# Mutations in a minibinder against a DUF86 domain-containing protein

The binder covers two helical stretches and the loop between them on a DUF86 domain-containing protein from Actinomycetes. This surface combines hydrophobic side chains with polar and charged neighbours. All structures are computed, and each change in binding reflects a model's assessment of the interface rather than a measurement.

Target sequence: MSRSVRDRLRDIQTAIGKVYEYRRSLVGPHADMALSAVLREIGVIGEAVNSLPEWATTQRSEIPWRQIAAMRNFLVHEYFNIDASVVEDVIVNDLDPLAVAVEAILANVGDSADPPDI

Starting binder, 73 residues: MSEAERRRRLREVVEELAEEELPEGPNSLHRAYVQAAVGPPDDLAREAEEIIRRHEGGDFQAFLADLRALAAR

Backbone model:
């Protein structure tokens, strides 16, 4: 079964919410696990963004959608050498604006609307 | 992970970033991608971080050109 664009947008919101939850543990005794969890959710976000059609993403062209989708290729590696501070910067500079953009796109798509045949 | 493999990953990052028309120098996502590609702290990682710092707020294409050159060495 294919998933609607609305479902994919909600998946992005859910994953960002989990990143916000895990972020609180990036400092302290569980930091390694929290970093792994954040990076896993970042990969989920990248996959969901990659599945979005152009008509959805072009509504908020200020978001670097292709580069965010690439997170699934470049940030969920077997390497955990990425500094927590760099991950924090990605959250603030890329995920926060993405969350705002996704909310705006969802409002335009409506509750039950399927994408129009263009 | 060999240095050749890390340089190949860095080239892949450059090619991905080159697909979009971006106005200015590296952002936090670009820094994260580069850091993930070069792996543990060593001479390659130090050179990559210098390129990022050198081009902060600067010309994005100059940033990509320097990264591409680093990957090719």
């Amino acid at each position: 079964m294919s998933r609607s664009v609305r479902d994919r947008l909600r998946d992005i919101q859910t994953a960002i919410g989990k990143v916000y939850e895990y972020r609180r543990s990036l400092v302290g005794p569980h930091a390694d696990m929290a970093l792994s969890a954040v990076l896993r959710e970042i990969g989920v976000i990248g996959e969901a963004v990659n599945s979005l059609p152009e008509w959805a993403t072009t509504q908020r062209s200020e978001i670097p959608w292709r580069q965010i989708a690439a997170m699934r290729n470049f940030l969920v590696h077997e390497y955990f050498n990425i500094d927590a501070s760099v991950v924090e910067d990605v959250i603030v500079n890329d995920l926060d604006p993405l969350a705002v953009a996704v909310e705006a796109i969802l409002a335009n798509v409506g509750d039950s609307a399927d994408p129009p045949d263009i | 992970m060999s240095e050749a493999e890390r340089r190949r990953r860095l080239r892949e990052v450059v090619e991905e970033l080159a697909e979009e028309e971006l106005p200015e120098g590296p952002n936090s996502l670009h820094r994260a991608y580069v850091q993930a590609a070069v792996g543990p702290p060593d001479d390659l990682a130090r050179e990559a971080e210098e390129i990022i710092r050198r081009h902060e707020g600067g010309d994005f294409q100059a940033f990509l050109a320097d990264l591409r050159a680093l990957a090719a060495r």

Initially, the binder's first helix lies against target Phe74. In its second helix, Ser28 hydrogen-bonds to target Asn93 and Asp94, Leu29 sits against target Ile68, Met71 and Val90, and Tyr33 combines ring packing with hydrogen bonds to the target backbone. Each step mutates the parent, the best binder so far.

## 1. L22W/R31S

The predicted affinity of L22W/R31S, set against the starting design, comes out far behind. In the parent, loop residue Leu22 grazes target Gln67, and Arg31 in the second helix rests on target Val86. The variant cannot be placed reliably, so either tryptophan's bulk or serine's short reach could be responsible.

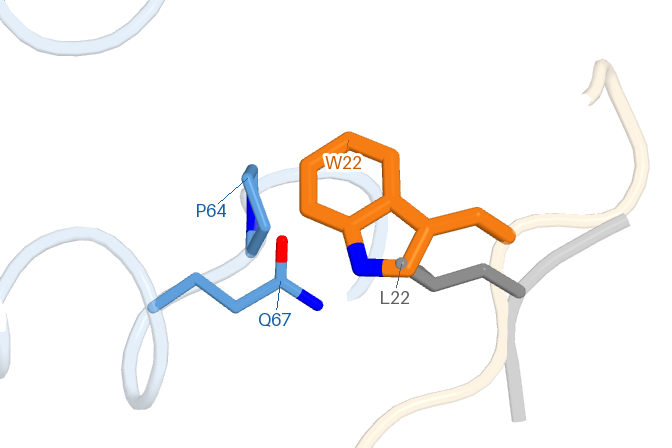
L22W laid onto the parent's pose near target Pro64 and Gln67, with the old side chain gray, the new one orange and target residues blue. In every panel, a dashed line is a polar contact in that particular model; the text goes by what most predictions agree on, which may be fewer bonds.

## 2. E20Q/S28N/H30Y/Y33W

The result of E20Q/S28N/H30Y/Y33W is poorer predicted binding. Parent Glu20 hydrogen-bonds to target Gln67, which binder His30 only brushes. The variant's pose is uncertain, but larger side chains may disturb the hydrogen bonds that binder Ser28 and Tyr33 make.

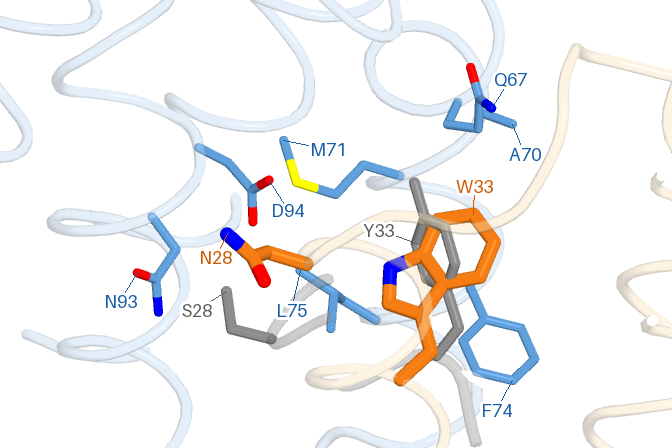
Y33W and S28N with target Gln67, Met71, Phe74, Asn93 and Asp94.

## 3. L17M/E20Q/Q35M/A36V

What L17M/E20Q/Q35M/A36V produces is tighter predicted binding. In the second helix, Met35 gives up glutamine's hydrogen bonds to target Asp83 but keeps contact with Val86, while Val36 meets target Phe74 where alanine met Ile82. Both plausibly suit these nonpolar partners. In the first helix, Met17 has no steady contact, and Gln20 loses the hydrogen bond to target Gln67.

Binder Arg9, Arg31 and Tyr33 gain hydrogen bonds to target His77, Ser85 and Asn73, respectively, while binder Val13 and Glu16 leave Phe74. No mutation can be credited alone, and all four carry forward.

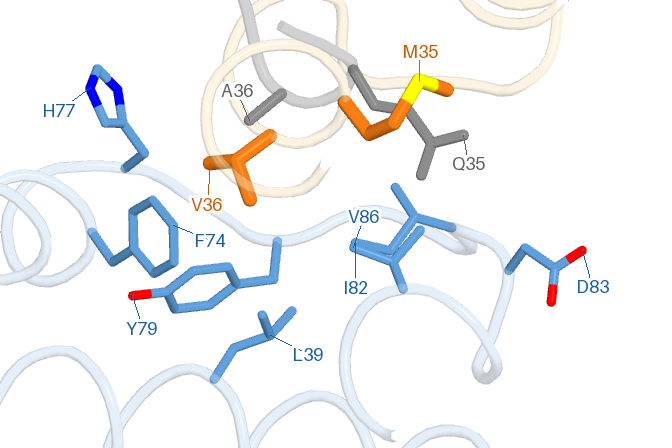
A36V and Q35M with target Phe74, Ile82, Asp83 and Val86.

## 4. R9Y/N27L

In predicted affinity, R9Y/N27L comes out behind the new parent. Tyr9 in the first helix still contacts target His77 but lacks arginine's hydrogen bond. Leu27, early in the second helix, replaces a hydrogen bond to target Gln67 with packing on Pro64 and Gln67. The first helix regains target Phe74, but binder Arg31 loses target Ser85 and Val86, which may outweigh that gain.

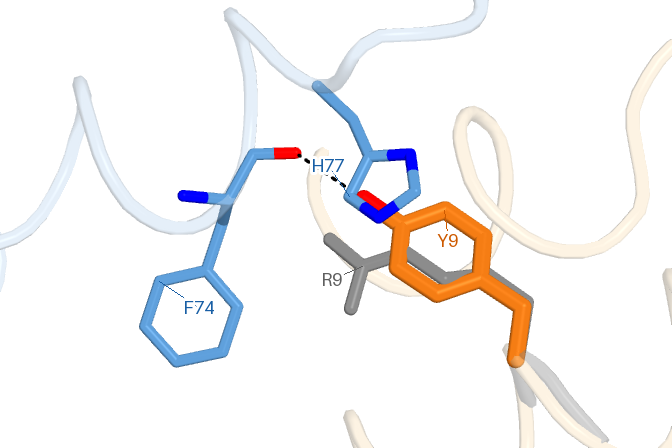
R9Y with target Phe74 and His77, the parent laid onto the new pose.

## 5. R9L/M35L

The outcome for R9L/M35L is poorer modelled binding. Leu9, whose side chain cannot hydrogen-bond, trades target His77 for Phe80, while Leu35 rests on target Val86 as methionine did. Binder Arg31 again loses Ser85 and Val86, suggesting that the cost extends beyond the mutated sites.

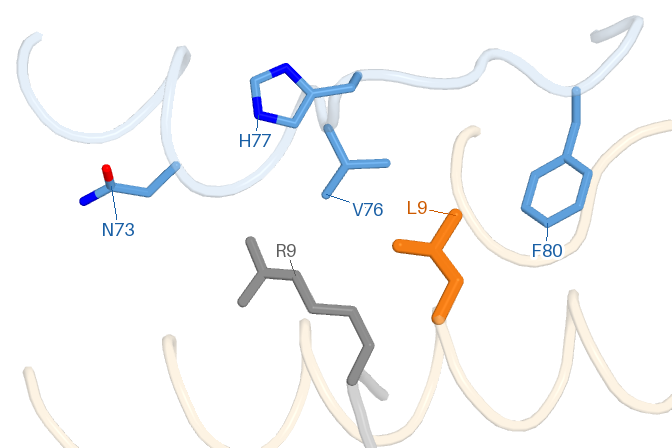
R9L with target Asn73, Val76, His77 and Phe80.

## 6. Y33L/G39H

Y33L/G39H produces much weaker predicted binding. Parent Tyr33 contacts target Ala70 and hydrogen-bonds to Asn73, whereas the binder's loop residue Gly39 merely skims target Ile82. No dependable pose emerges. Losing tyrosine's ring and hydroxyl is a likely cause, though replacing a flexible glycine may also matter.

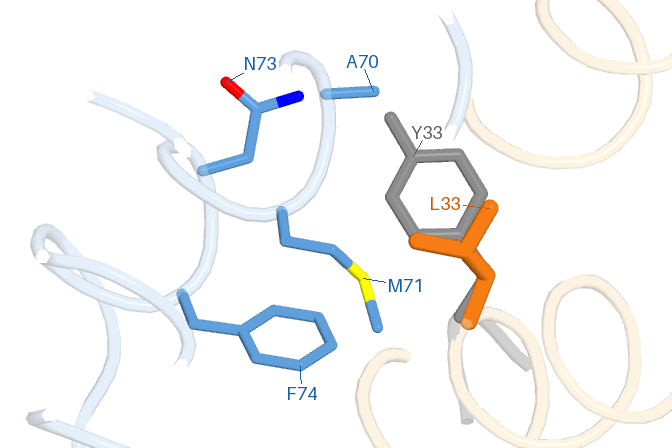
Y33L laid onto the parent's pose beside target Ala70, Met71, Asn73 and Phe74.

## 7. V13I/G25A

The computed affinity of V13I/G25A falls far behind the parent's. Neither position has a steady contact beforehand; afterwards, Ile13 in the first helix grazes target Phe74 and Glu78, and Ala25 in the loop still has none. The binder shifts, gaining a salt bridge from Arg9 to target Glu78 while Arg31 leaves target Ser85 and Val86. The shift may explain the loss better than either local change.

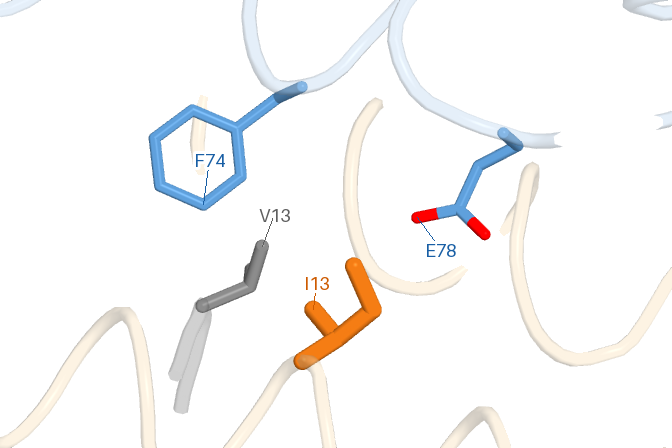
V13I with target Phe74 and Glu78.

## 8. P23D/N27L

For P23D/N27L, the prediction is improved binding. Position 23, in the binder's loop, has no steady contact before or after, and Leu27 gives up asparagine's hydrogen bond to target Gln67 without finding a new partner. Elsewhere, binder Val13, Glu16 and Met17 settle onto target Phe74 as Val36 leaves it, and the hydrogen bonds to target His77 and Asn73 disappear.

The mutated side chains' contacts do not explain the gain, though removing a proline may let the helices reseat. Both mutations carry forward.

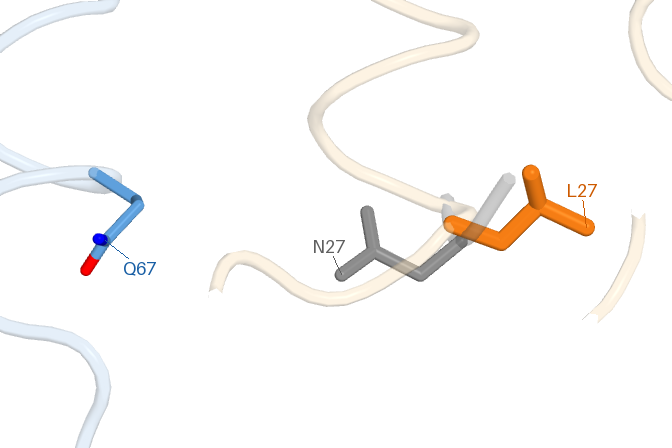
N27L with target Gln67.

## 9. R9Y/V13I

What R9Y/V13I yields is much weaker modelled binding. Tyr9 contacts target Tyr79 where arginine contacted His77, and Ile13 retains valine's contact with target Phe74. Binder Arg31 loses its hydrogen bonds to target Ser85, and binder Ala32 leaves target Met71. Both V13I variants fare badly, hinting that the extra carbon disturbs how the binder sits, although neither isolates it.

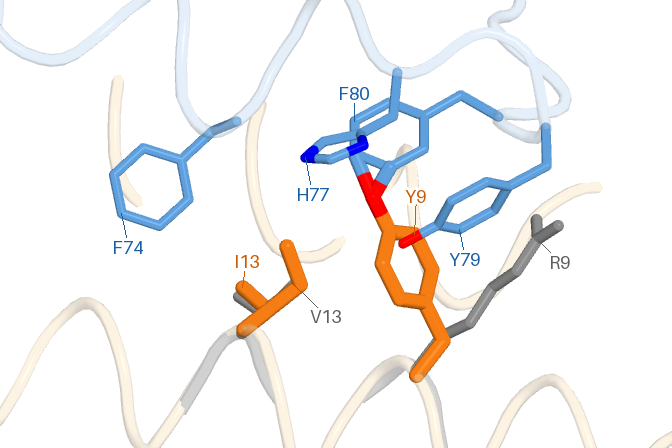
R9Y and V13I with target Phe74, His77, Tyr79 and Phe80, the parent laid onto the new pose.

## 10. M17L/S28P/R31N/P40G

Set against the parent, M17L/S28P/R31N/P40G comes out far behind in predicted affinity, with no trustworthy pose. Parent Met17 contacts target Phe74, and Pro40 contacts target Tyr79. The polar losses seem more serious: proline cannot reproduce Ser28's hydrogen bond to target Asp94, and short, neutral asparagine cannot replace Arg31's salt bridge with target Asp89.

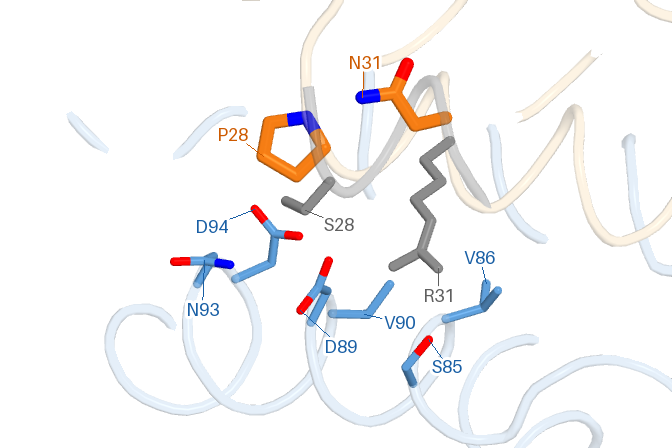
S28P and R31N laid onto the parent's pose near target Ser85, Val86, Asp89 and Asp94.

## 11. R9Y/G25A

The result of R9Y/G25A is improved predicted binding. Tyr9 keeps the contact with target His77, and Ala25 rests against target Gln67, which glycine only grazed. Binder Val36 exchanges target Leu75 for Phe74 and Phe80, while binder Leu29 leaves target Met71.

An aromatic partner for histidine and an added methyl group plausibly improve the fit. Both mutations appeared in earlier losing variants, so any benefit seems to depend on context. Both carry forward.

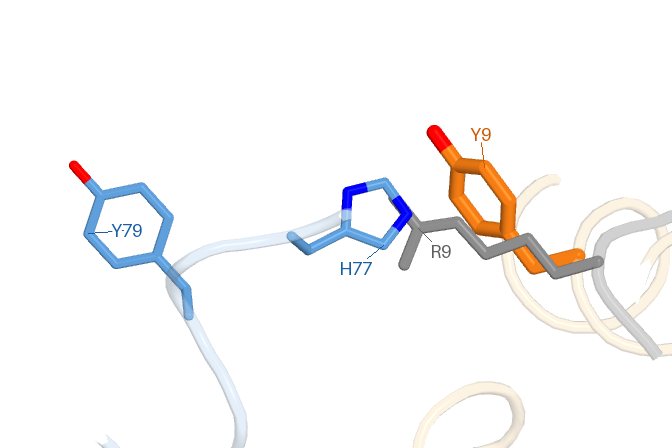
R9Y with target His77 and Tyr79.

## 12. E21R/A32R/Y33E/P41G

E21R/A32R/Y33E/P41G gives much weaker predicted binding and cannot be positioned with confidence. In the parent's loops, Glu21 makes a backbone hydrogen bond with target Arg66, and Pro41 brushes target Asn81. Binder Ala32 and Tyr33 both cover target Met71, and Tyr33 also meets Phe74, so charges here would probably be buried against nonpolar surface.

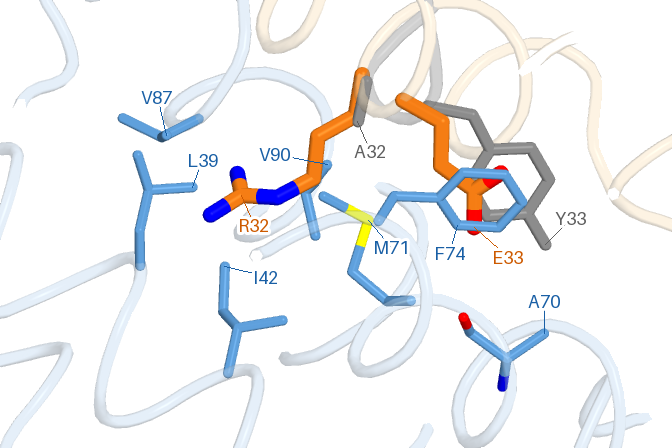
Y33E and A32R laid onto the parent's pose near target Ala70, Met71, Phe74 and Val90.

## 13. E21N/R31F/P40L/P41E

The modelled affinity of E21N/R31F/P40L/P41E trails the parent's by a wide margin, and its pose is unresolved. Phenylalanine can supply neither Arg31's hydrogen bonds to target Ser85 nor its salt bridge with Asp89. The binder's two prolines only skim target Asn81, but replacing them, or Glu21 beside target Arg66, could reshape the loops.

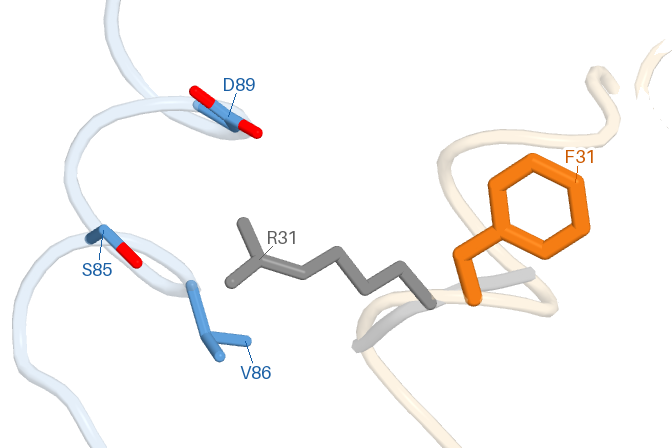
R31F laid onto the parent's pose beside target Ser85, Val86 and Asp89.

## 14. Y9N/Y33F

For Y9N/Y33F, the prediction is much poorer binding. Asn9 loses contact with target His77. Phe33 still lies on target Met71 and Phe74 but, lacking a hydroxyl, loses the hydrogen bond to the Gln67 backbone. Binder Val36 also leaves target Phe74 and Phe80. The hydroxyl may matter, although Y9N could share the cost.

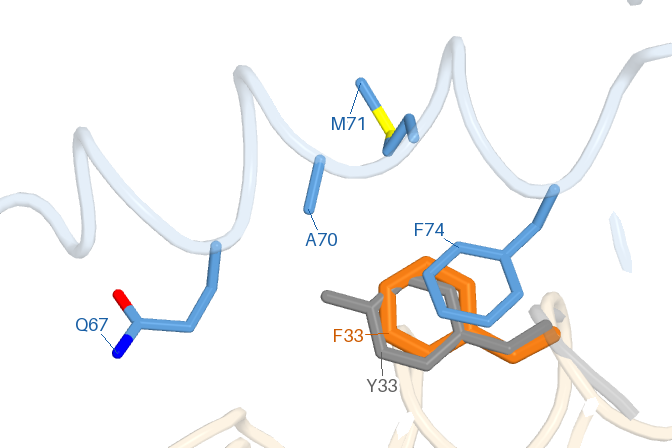
Y33F with target Gln67, Ala70, Met71 and Phe74.

## 15. M17F/Y33E

What M17F/Y33E produces is much weaker computed binding, without a reliable pose. Both parent residues contact target Phe74. Phenylalanine may crowd that site, while glutamate again substitutes a charge for a ring on a hydrophobic patch.

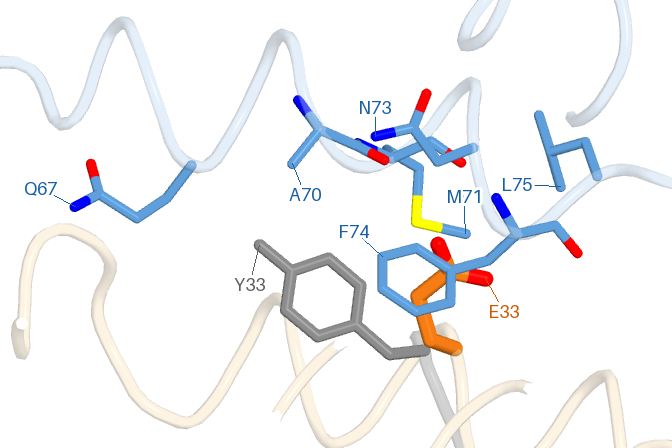
Y33E laid onto the parent's pose near target Gln67, Met71, Phe74 and Leu75.

## 16. Y9R/S28P

In predicted affinity, Y9R/S28P comes out far behind, and its placement is uncertain. Y9R replaces the ring against target His77 with the arginine that earlier parents carried. S28P is therefore the likelier cause: it removes the hydroxyl beside target Asp89 and Asp94 and constrains the backbone early in the second helix.

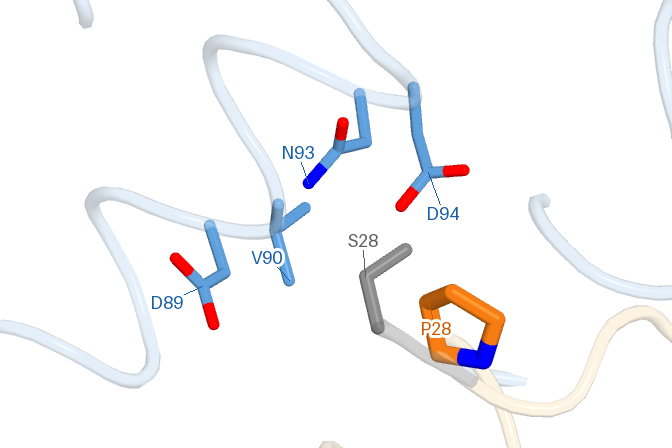
S28P laid onto the parent's pose near target Asp89, Val90, Asn93 and Asp94.

## The final design and the target's preferences

The best design is the step 11 variant, carrying R9Y/L17M/E20Q/P23D/G25A/N27L/Q35M/A36V. It has a confidently modelled interface and is predicted to bind far better than the start.

Final sequence: MSEAERRRYLREVVEEMAEQELDEAPLSLHRAYVMVAVGPPDDLAREAEEIIRRHEGGDFQAFLADLRALAAR

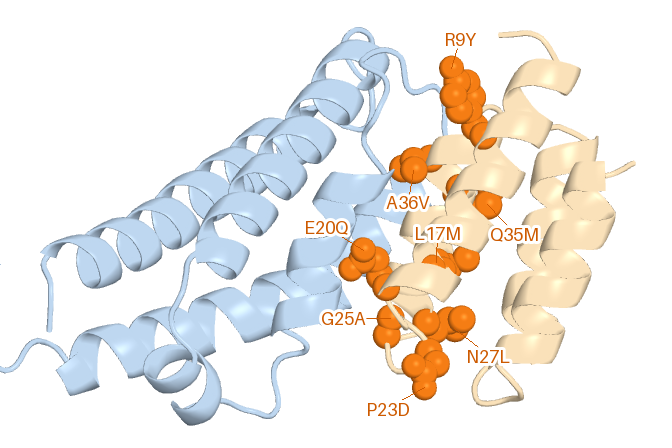
The final complex, with the target pale blue, the binder pale orange and side chains that differ from the start as orange spheres.

The predictions favor a hydrophobic centre around target Met71 and Phe74. Binder Val13, Met17, Leu22 and Val36 surround Phe74, and small Ala32 meets Met71. Tyr33 covers both while hydrogen-bonding to the target's Gln67 backbone, and every variant replacing it fares worse. Nearby, binder Leu29 contacts target Ile68 and Val90, and Met35 contacts target Val86.

At the polar edge, the predictions favor a small hydrogen-bonding residue, binder Ser28, facing target Asp94, and a long cation, binder Arg31, reaching target Ser85 and Asp89. Binder Tyr9 against target His77 and Ala25 against Gln67 are favored together in the final background.

They disfavor charge at binder positions 32 and 33, proline at 28, isoleucine at 13 and changes that detach Arg31. Because every step combines mutations, these preferences for individual positions remain inferences.